Editing a minibinder against an Actinomadura AMP-binding enzyme

The target is an AMP-binding enzyme from Actinomadura sp., possibly a single domain of it. The site combines strands, glycine-containing loops and helical residues, and the binder was a 77-residue miniprotein. All structures and binding changes here came from a computer model rating predicted interfaces, not from measurement.

Target sequence: MQDGWVRSGDIGYIDDAGYVFIVDRKKDMIVTGGFNVFPRQIEDVLITHPAVAQCAVIGVPDPRWGEAVKALVVVRPGTPVEPDELIALVKEHKGSVWAPKSVDFIDSLPTNPAGKIDKKSLRAPYWSGRSRQVN

Starting binder: SRNMAKIYLLLQALIKVKPGDQKRRSELLRAMKRLARKVVGGSEEKKQEIRDMVEKMFKEGGEDEDYTDMVVDYLLN

A model of the two together, with the target as the first chain:
């Protein structure tokens, strides 16, 4: 059974009916402070906040954590929210391991030709000239 | 408690892990969680003992509250 394993760079499961459910991409996994966290699970909490129109969670280089969790959030017009409110929301639902270390507000999220959020483009400025230490 | 003493030693090792050695951190954290499950067994008193141990050792070892909270949350949940 491959439903709990990564075969194509995705992490997911297969239910009793044989349907495949993708939880997240393994390449998107963030290792922060020795903990494995998956951006989709953080994003799923953030999107429940009424002020959040879109979000993307990425790992950025951090000398303390290895990677730090960063949330990039598009805020709905006329709905003020503070970064700490969103961090607290994740902490409440998933615990301290999952909570972003930072939240940046941005005007829009880049998309690839398929119309999906382009996390490669979002990560690129932070990883320029660096490589992940994954040993 | 023998398992509490083992958790104490693993916490000392965790504080000394070099920056960037996230594999070693992960190994120590997983080992501690296995031991914490055995020690706690649903006991709020034992959870508090582990919390107190981590908080005291990390404060003395110079770890910040954010990492302390992450480790406590991981071990007890």
């Amino acid at each position: 059974m491959q439903d709990g394993w990564v075969r194509s760079g995705d992490i997911g499961y297969i239910d009793d009916a044989g349907y495949v459910f993708i939880v997240d991409r393994k390449k998107d996994m963030i290792v922060t402070g020795g903990f494995n966290v998956f951006p989709r699970q953080i994003e799923d909490v953030l999107i429940t906040h009424p002020a959040v129109a879109q979000c993307a969670v990425i790992g950025v280089p951090d000398p303390r954590w290895g990677e730090a969790v960063k949330a990039l959030v598009v805020v709905r017009p006329g709905t003020p929210v503070e970064p700490d409110e969103l961090i607290a929301l994740v902490k409440e639902h998933k615990g301290s391991v999952w909570a972003p270390k930072s939240v940046d507000f941005i005007d829009s999220l880049p998309t690839n030709p398929a119309g999906k959020i382009d996390k490669k483009s979002l990560r690129a400025p932070y990883w320029s000239g660096r490589s992940r230490q994954v040993n | 408690s023998r398992n509490m003493a083992k958790i104490y030693l693993l916490l000392q090792a965790l504080i000394k892990v070099k920056p960037g050695d996230q594999k070693r951190r992960s190994e120590l954290l997983r080992a501690m969680k296995r031991l914490a499950r055995k020690v706690v067994g649903g006991s709020e008193e034992k959870k508090q003992e582990i919390r107190d141990m981590v908080e005291k050792m990390f404060k003395e070892g110079g770890e910040d509250e954010d990492y302390t909270d992450m480790v406590v949350d991981y071990l007890l949940n």

The site centred on target Gly33, Gly34, Phe35 and Trp65, flanked by Arg64, Ser96 and Val97. The binder faced it with helix 2, helix 4 and the loop leading into helix 4. Each step edited the working design, meaning the best so far, and was compared with it.

Step 1. K23H/R25Q/S26D changed helix 2. Lys23 had no steady contact, Arg25 grazed target Gly33 and Gly34, and Ser26 hydrogen-bonded to the Gly34 backbone. Predicted affinity decreased sharply, and the model could not place the binder reliably. A carboxylate may have been a poor substitute for the serine hydroxyl, though no edit was isolated.

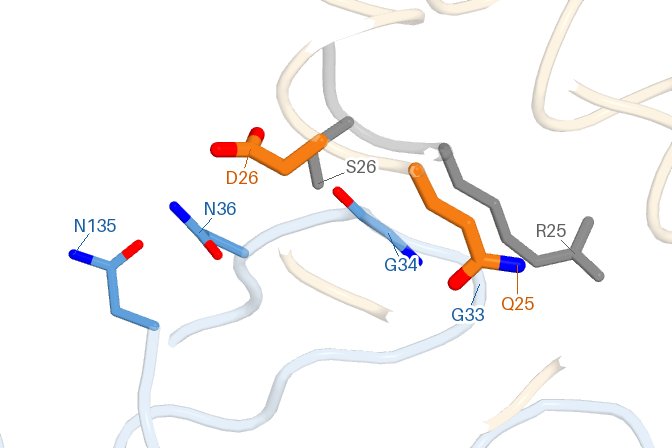
R25Q and S26D near target Gly33, Gly34 and Asn36, with old side chains gray, new ones orange and target residues blue. Throughout, dashed lines are the polar contacts of just the one model drawn; only those that persist from model to model count as bonds in the text.

Step 2. Y67L/V71I altered helix 4, where Tyr67 lay against target Gly33 and Trp65 and hydrogen-bonded to the Gly33 backbone. Val71 brushed Phe35. The variant was inferior by the score, with an uncertain binding position. Leucine has neither tyrosine's ring nor its hydroxyl, a plausible cause.

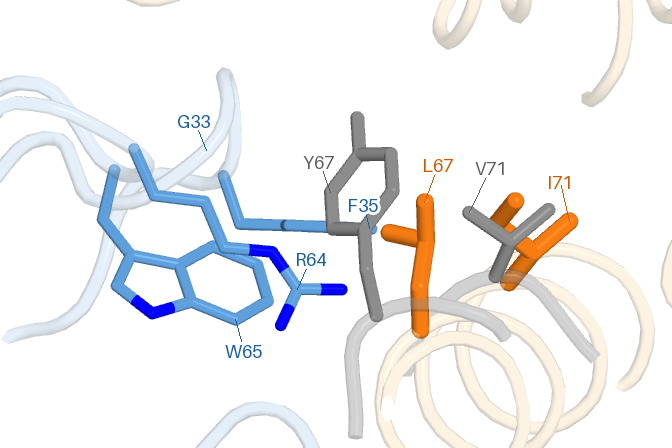
Y67L and V71I with target Gly33, Phe35, Arg64 and Trp65.

Step 3. P19I/R25M/D73S replaced peripheral residues: Pro19 grazed target Pro63, Arg25 the two glycines, and Asp73 the stretch from Lys94 to Val97. Predicted affinity was essentially unchanged, and the edits were dropped. Met25 settled against Gly33, while Ile19 and Ser73 made only glancing contacts, suggesting some tolerance at these edges.

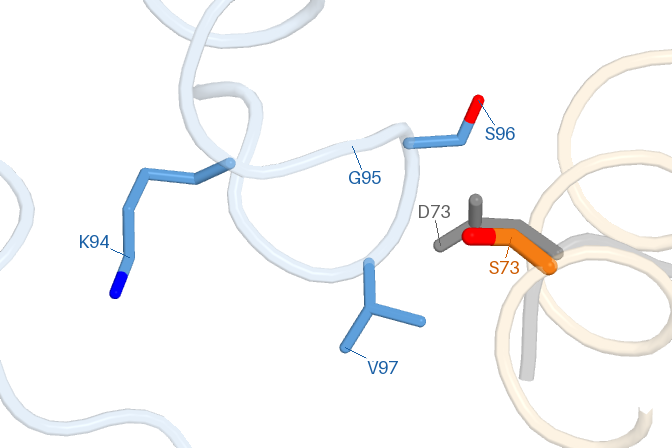
D73S beside target Lys94, Gly95, Ser96 and Val97.

Step 4. Q22M/R25K/D69E involved both helices. Gln22 touched target Gly33, Trp65 and Gly66 and hydrogen-bonded to the Gly34 and Trp65 backbone. Arg25 skimmed the glycines, and Asp69 scarcely reached Ser96. Predicted affinity increased, making this the working design. Met22 rested on Gly33 and Trp65 without the hydrogen bonds, and Lys25 stayed peripheral. Glu69, one carbon longer than aspartate, formed a salt bridge with target Lys91 and both touched and hydrogen-bonded to Ser96. Binder Asp73 also gained hydrogen bonds to Ser96. Better reach and nonpolar packing may both have helped.

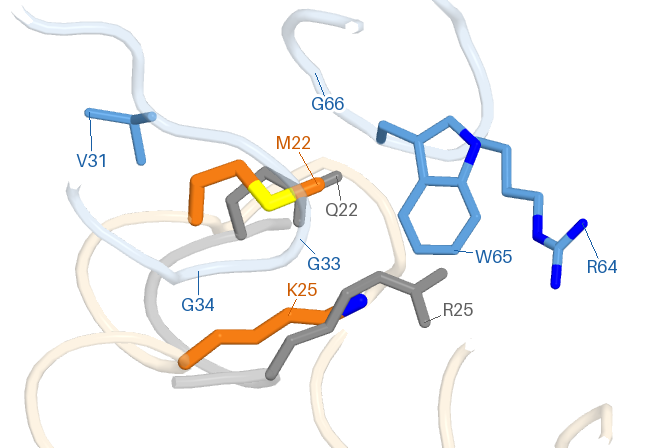
Q22M and R25K with target Val31, Gly33, Gly34, Trp65 and Gly66.

Step 5. D64P/E65D edited the entrance to helix 4. Asp64 lay against target Arg64 in a salt bridge, and Glu65 had no lasting contact. The pair was superior by the score and was carried forward. Pro64 still touched Arg64 but lost the salt bridge, and Asp65 made no steady contact. The contacts did not explain the gain; a steadier start to the helix was one possibility.

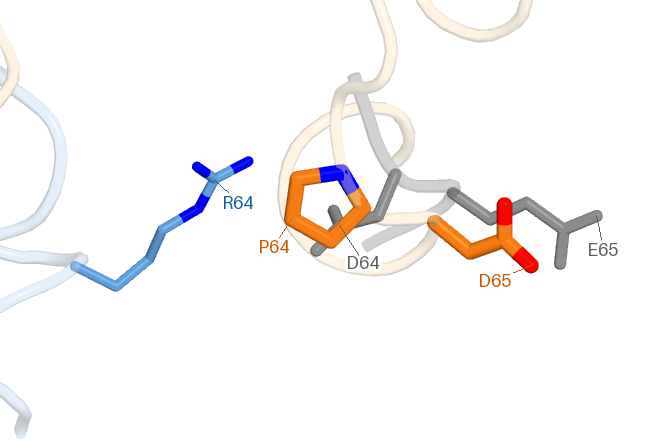
D64P and E65D near target Arg64.

Step 6. R34S/V71R/Y74L replaced binder Arg34, which had no steady contact, and Val71 and Tyr74, both then resting on target Phe35. Predicted affinity decreased greatly, and no dependable binding position emerged. Adding a charge and removing a ring probably disrupted the nonpolar cover over Phe35.

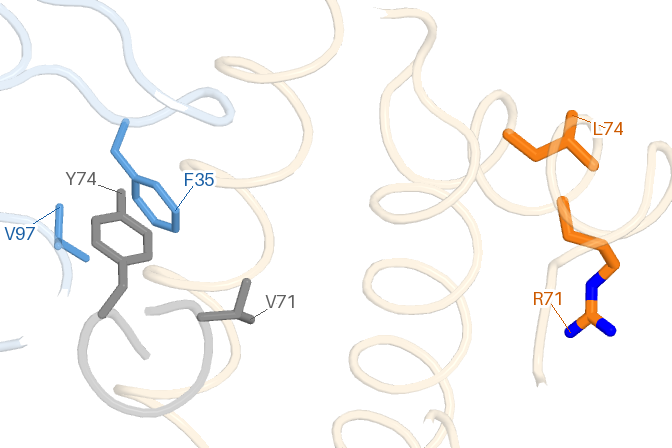
V71R and Y74L, overlaid on the earlier design's pose, with target Phe35 and Val97.

Step 7. M22Q/E63F restored the original glutamine and changed a loop residue. Met22 then touched target Val31, Gly33, Trp65 and Gly66, while Glu63 no longer held its initial salt bridge to Arg64. The result was far inferior by the score. Gln22 made backbone hydrogen bonds to Gly33, Gly34 and Trp65 but packed only against Val31 and Gly66, and Phe63 found no partner. The hydrogen bonds may not have repaid the lost packing, though Phe63 could have shared the blame.

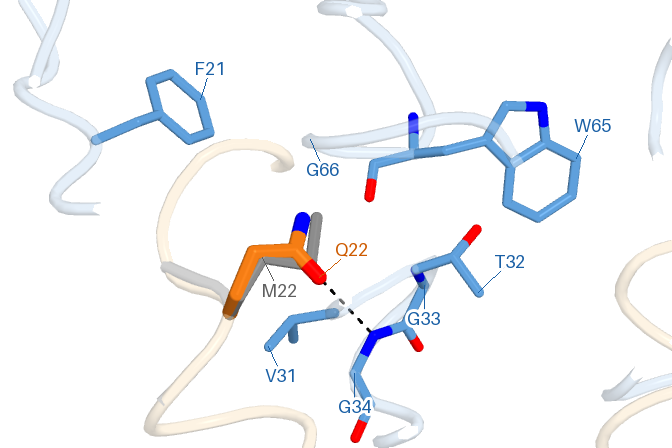
M22Q, with the old binder overlaid on the new pose, among target Val31, Gly33, Gly34, Trp65 and Gly66.

Step 8. R34K/P64E exchanged the non-contacting Arg34 and Pro64, which leaned on target Arg64. Predicted affinity held about level, so the working design stayed. Lys34 remained free, Glu64 touched Arg64 without a salt bridge, and binder Ser26 gained packing against Gly34. Proline was apparently not essential at position 64.

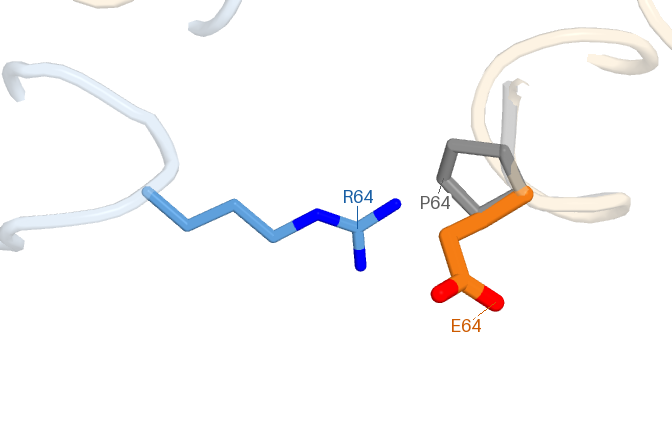
P64E beside target Arg64, with the old binder overlaid on the new pose.

Step 9. K18D/E63F changed two loop residues, neither in steady contact with the target. Predicted affinity decreased. The replacements made no lasting contacts either, leaving the loss unexplained. Because E63F recurred here, the drop in step 7 could not be assigned to Gln22 alone.

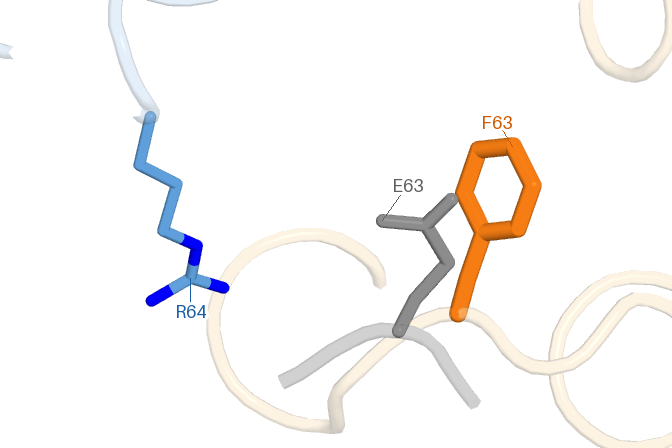
E63F near target Arg64.

Step 10. R30A/E63L/D66G replaced the non-contacting Arg30 and Glu63, along with Asp66, which lay against target Trp65. By the score, this variant was much inferior. Ala30 and Leu63 stayed unengaged, and Gly66 only grazed Trp65. Glycine removed a packing surface and may have loosened helix 4.

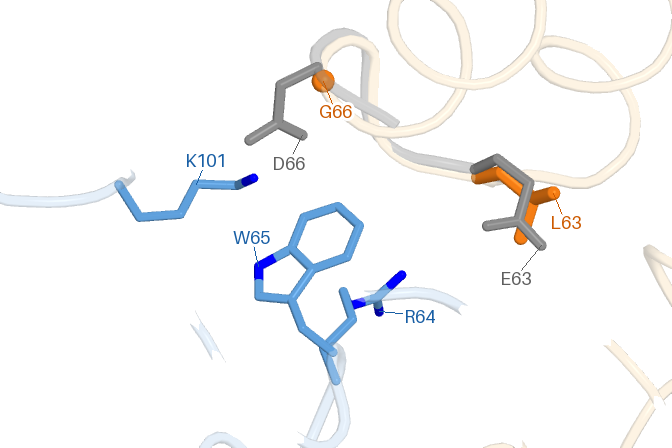
D66G and E63L with target Arg64, Trp65 and Lys101.

Step 11. M22Q/L29M altered Met22, seated among target Val31, Gly33, Trp65 and Gly66, and Leu29, which covered Gly34 and Phe35. Predicted affinity decreased steeply, and the binder's placement became uncertain. This again suggested a preference for methionine at 22, although losing leucine's branched shape may also have mattered.

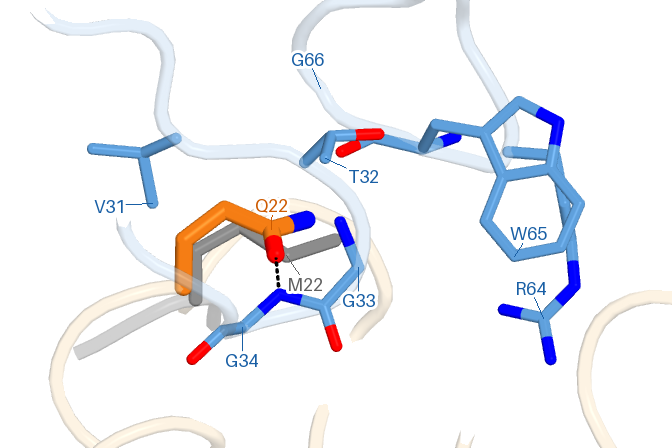
M22Q with target Val31, Gly33, Gly34, Trp65 and Gly66.

Step 12. E69L/Y74F replaced Glu69, the partner of target Lys91 and Ser96, and removed the hydroxyl from Tyr74, which sat against Phe35. A large decrease in predicted affinity followed. Phe74 kept its contact, but Leu69 merely brushed Ser96, the binder shifted, and Pro64 left target Arg64. Losing the glutamate's polar bonds was the likelier cause.

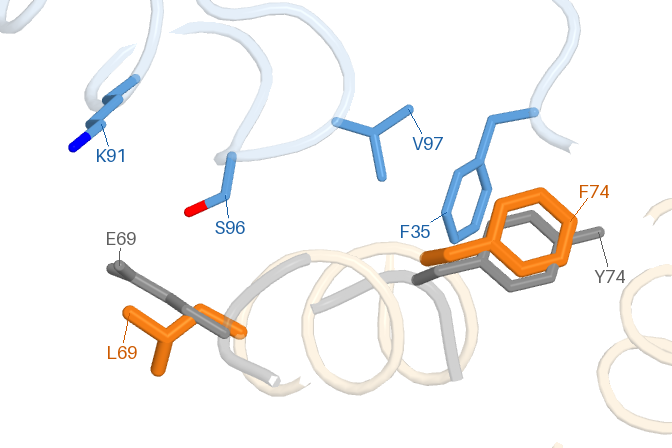
E69L and Y74F with target Phe35, Lys91, Ser96 and Val97.

Step 13. L29K/D66P/E69Q changed Leu29 over target Gly34 and Phe35, Asp66 against Trp65, and Glu69 at Lys91 and Ser96. The design was far inferior by the score and could not be placed with confidence. A charge on a nonpolar patch, a proline in the helix or the neutralized glutamate could each have contributed.

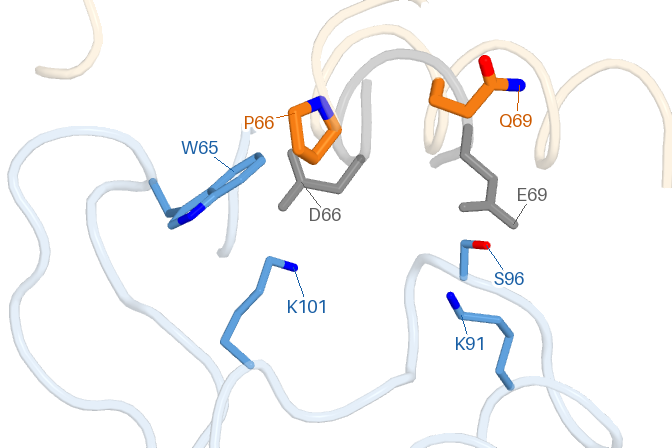
D66P and E69Q, overlaid on the earlier design's pose, with target Trp65, Lys91, Ser96 and Lys101.

Step 14. M22T/E69H substituted Met22, in its niche beside target Trp65, and Glu69, bonded to Lys91 and Ser96. Predicted affinity decreased substantially. Thr22 touched only Val31, and His69 had no steady contact. Threonine was probably too short, and histidine lacked the negative charge to pair with lysine.

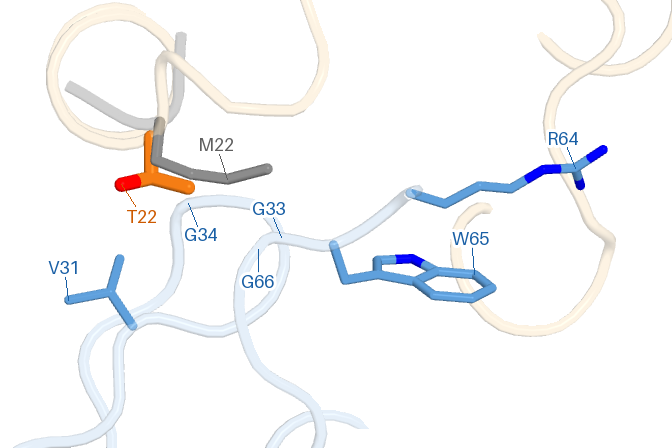
M22T with target Val31, Gly33, Gly34, Trp65 and Gly66.

Step 15. S26A/E69D removed the hydroxyl from Ser26, which bonded to the target Gly34 backbone, and shortened Glu69, the link to Lys91 and Ser96. The pair was markedly inferior by the score. Ala26 touched Gly34 without a hydrogen bond, and Asp69 hardly reached Ser96. Aspartate kept the charge but lost the salt bridge, suggesting that length mattered too.

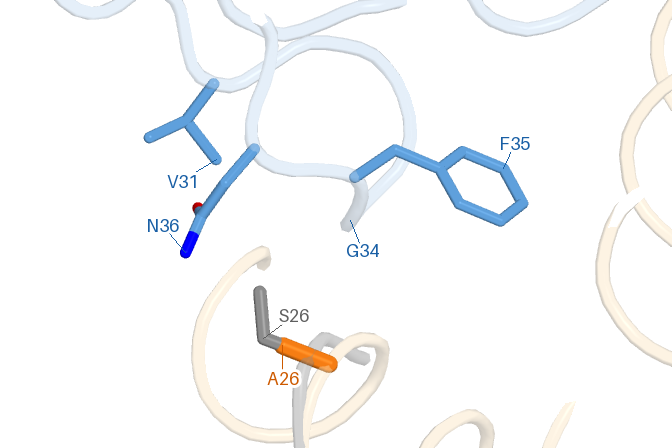
S26A with target Val31, Gly34, Phe35 and Asn36.

Step 16. E27A/R30E changed two helix 2 residues without steady target contacts. Predicted affinity increased greatly, and this became the working design. Neither new residue engaged the target steadily, so their contacts offered no explanation. Alanine's preference for helices or a changed charge balance might have helped.

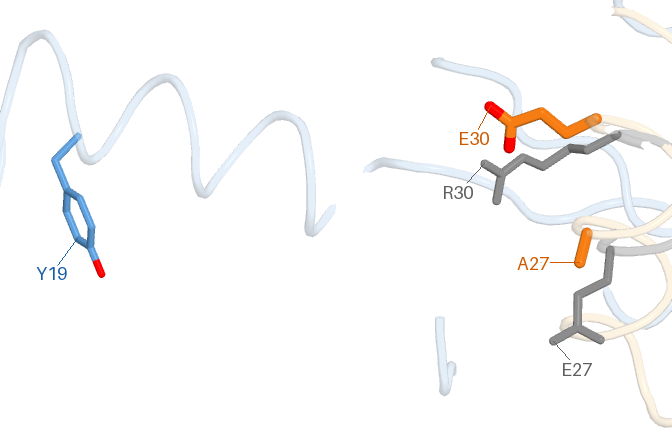
E27A and R30E with target Tyr19.

The best design overall came from step 16 and carried Q22M/R25K/E27A/R30E/D64P/E65D/D69E. Its predicted affinity was far above that of the starting binder. Its interface was confidently modelled and included a salt bridge between binder Asp66 and target Arg64.

Final binder: SRNMAKIYLLLQALIKVKPGDMKRKSALLEAMKRLARKVVGGSEEKKQEIRDMVEKMFKEGGEPDDYTEMVVDYLLN

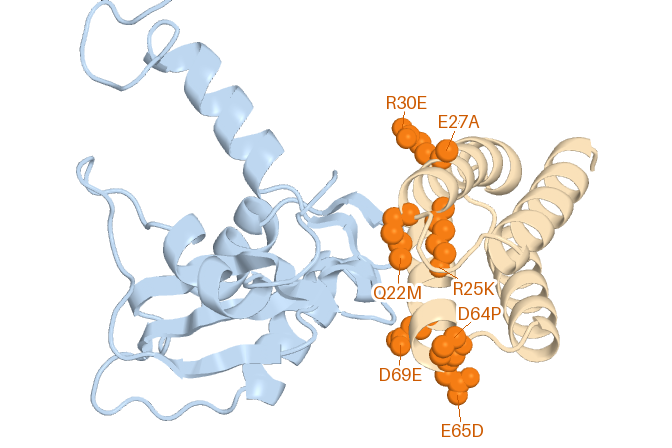
The final complex, with the target pale blue, the binder pale orange and side chains differing from the start shown as orange spheres.

Since edits always came in groups, preferences at single positions remained inferences. The predictions favored nonpolar cover for the target's two aromatic residues: binder Met22 against Trp65, Leu29 and Tyr74 against Phe35, and Met70, never edited, across both. They favored hydroxyls facing the backbone of the glycine loop, with Ser26 at Gly34 and Tyr67 at Gly33, its ring also meeting Phe35 and Trp65. At the edges, they favored a long acidic side chain, Glu69, reaching target Lys91 and Ser96, with Asp73 also at Ser96 and Asp66 at Arg64 and Trp65. Away from the contacts, they favored Ala27 together with Glu30.

Changes to avoid, by the same predictions, were polar residues at binder position 22, replacements for Ser26 or Tyr67, positive charges beside target Phe35, glycine or proline at 66, hydrophobic residues at 63, and shorter or uncharged side chains at 69.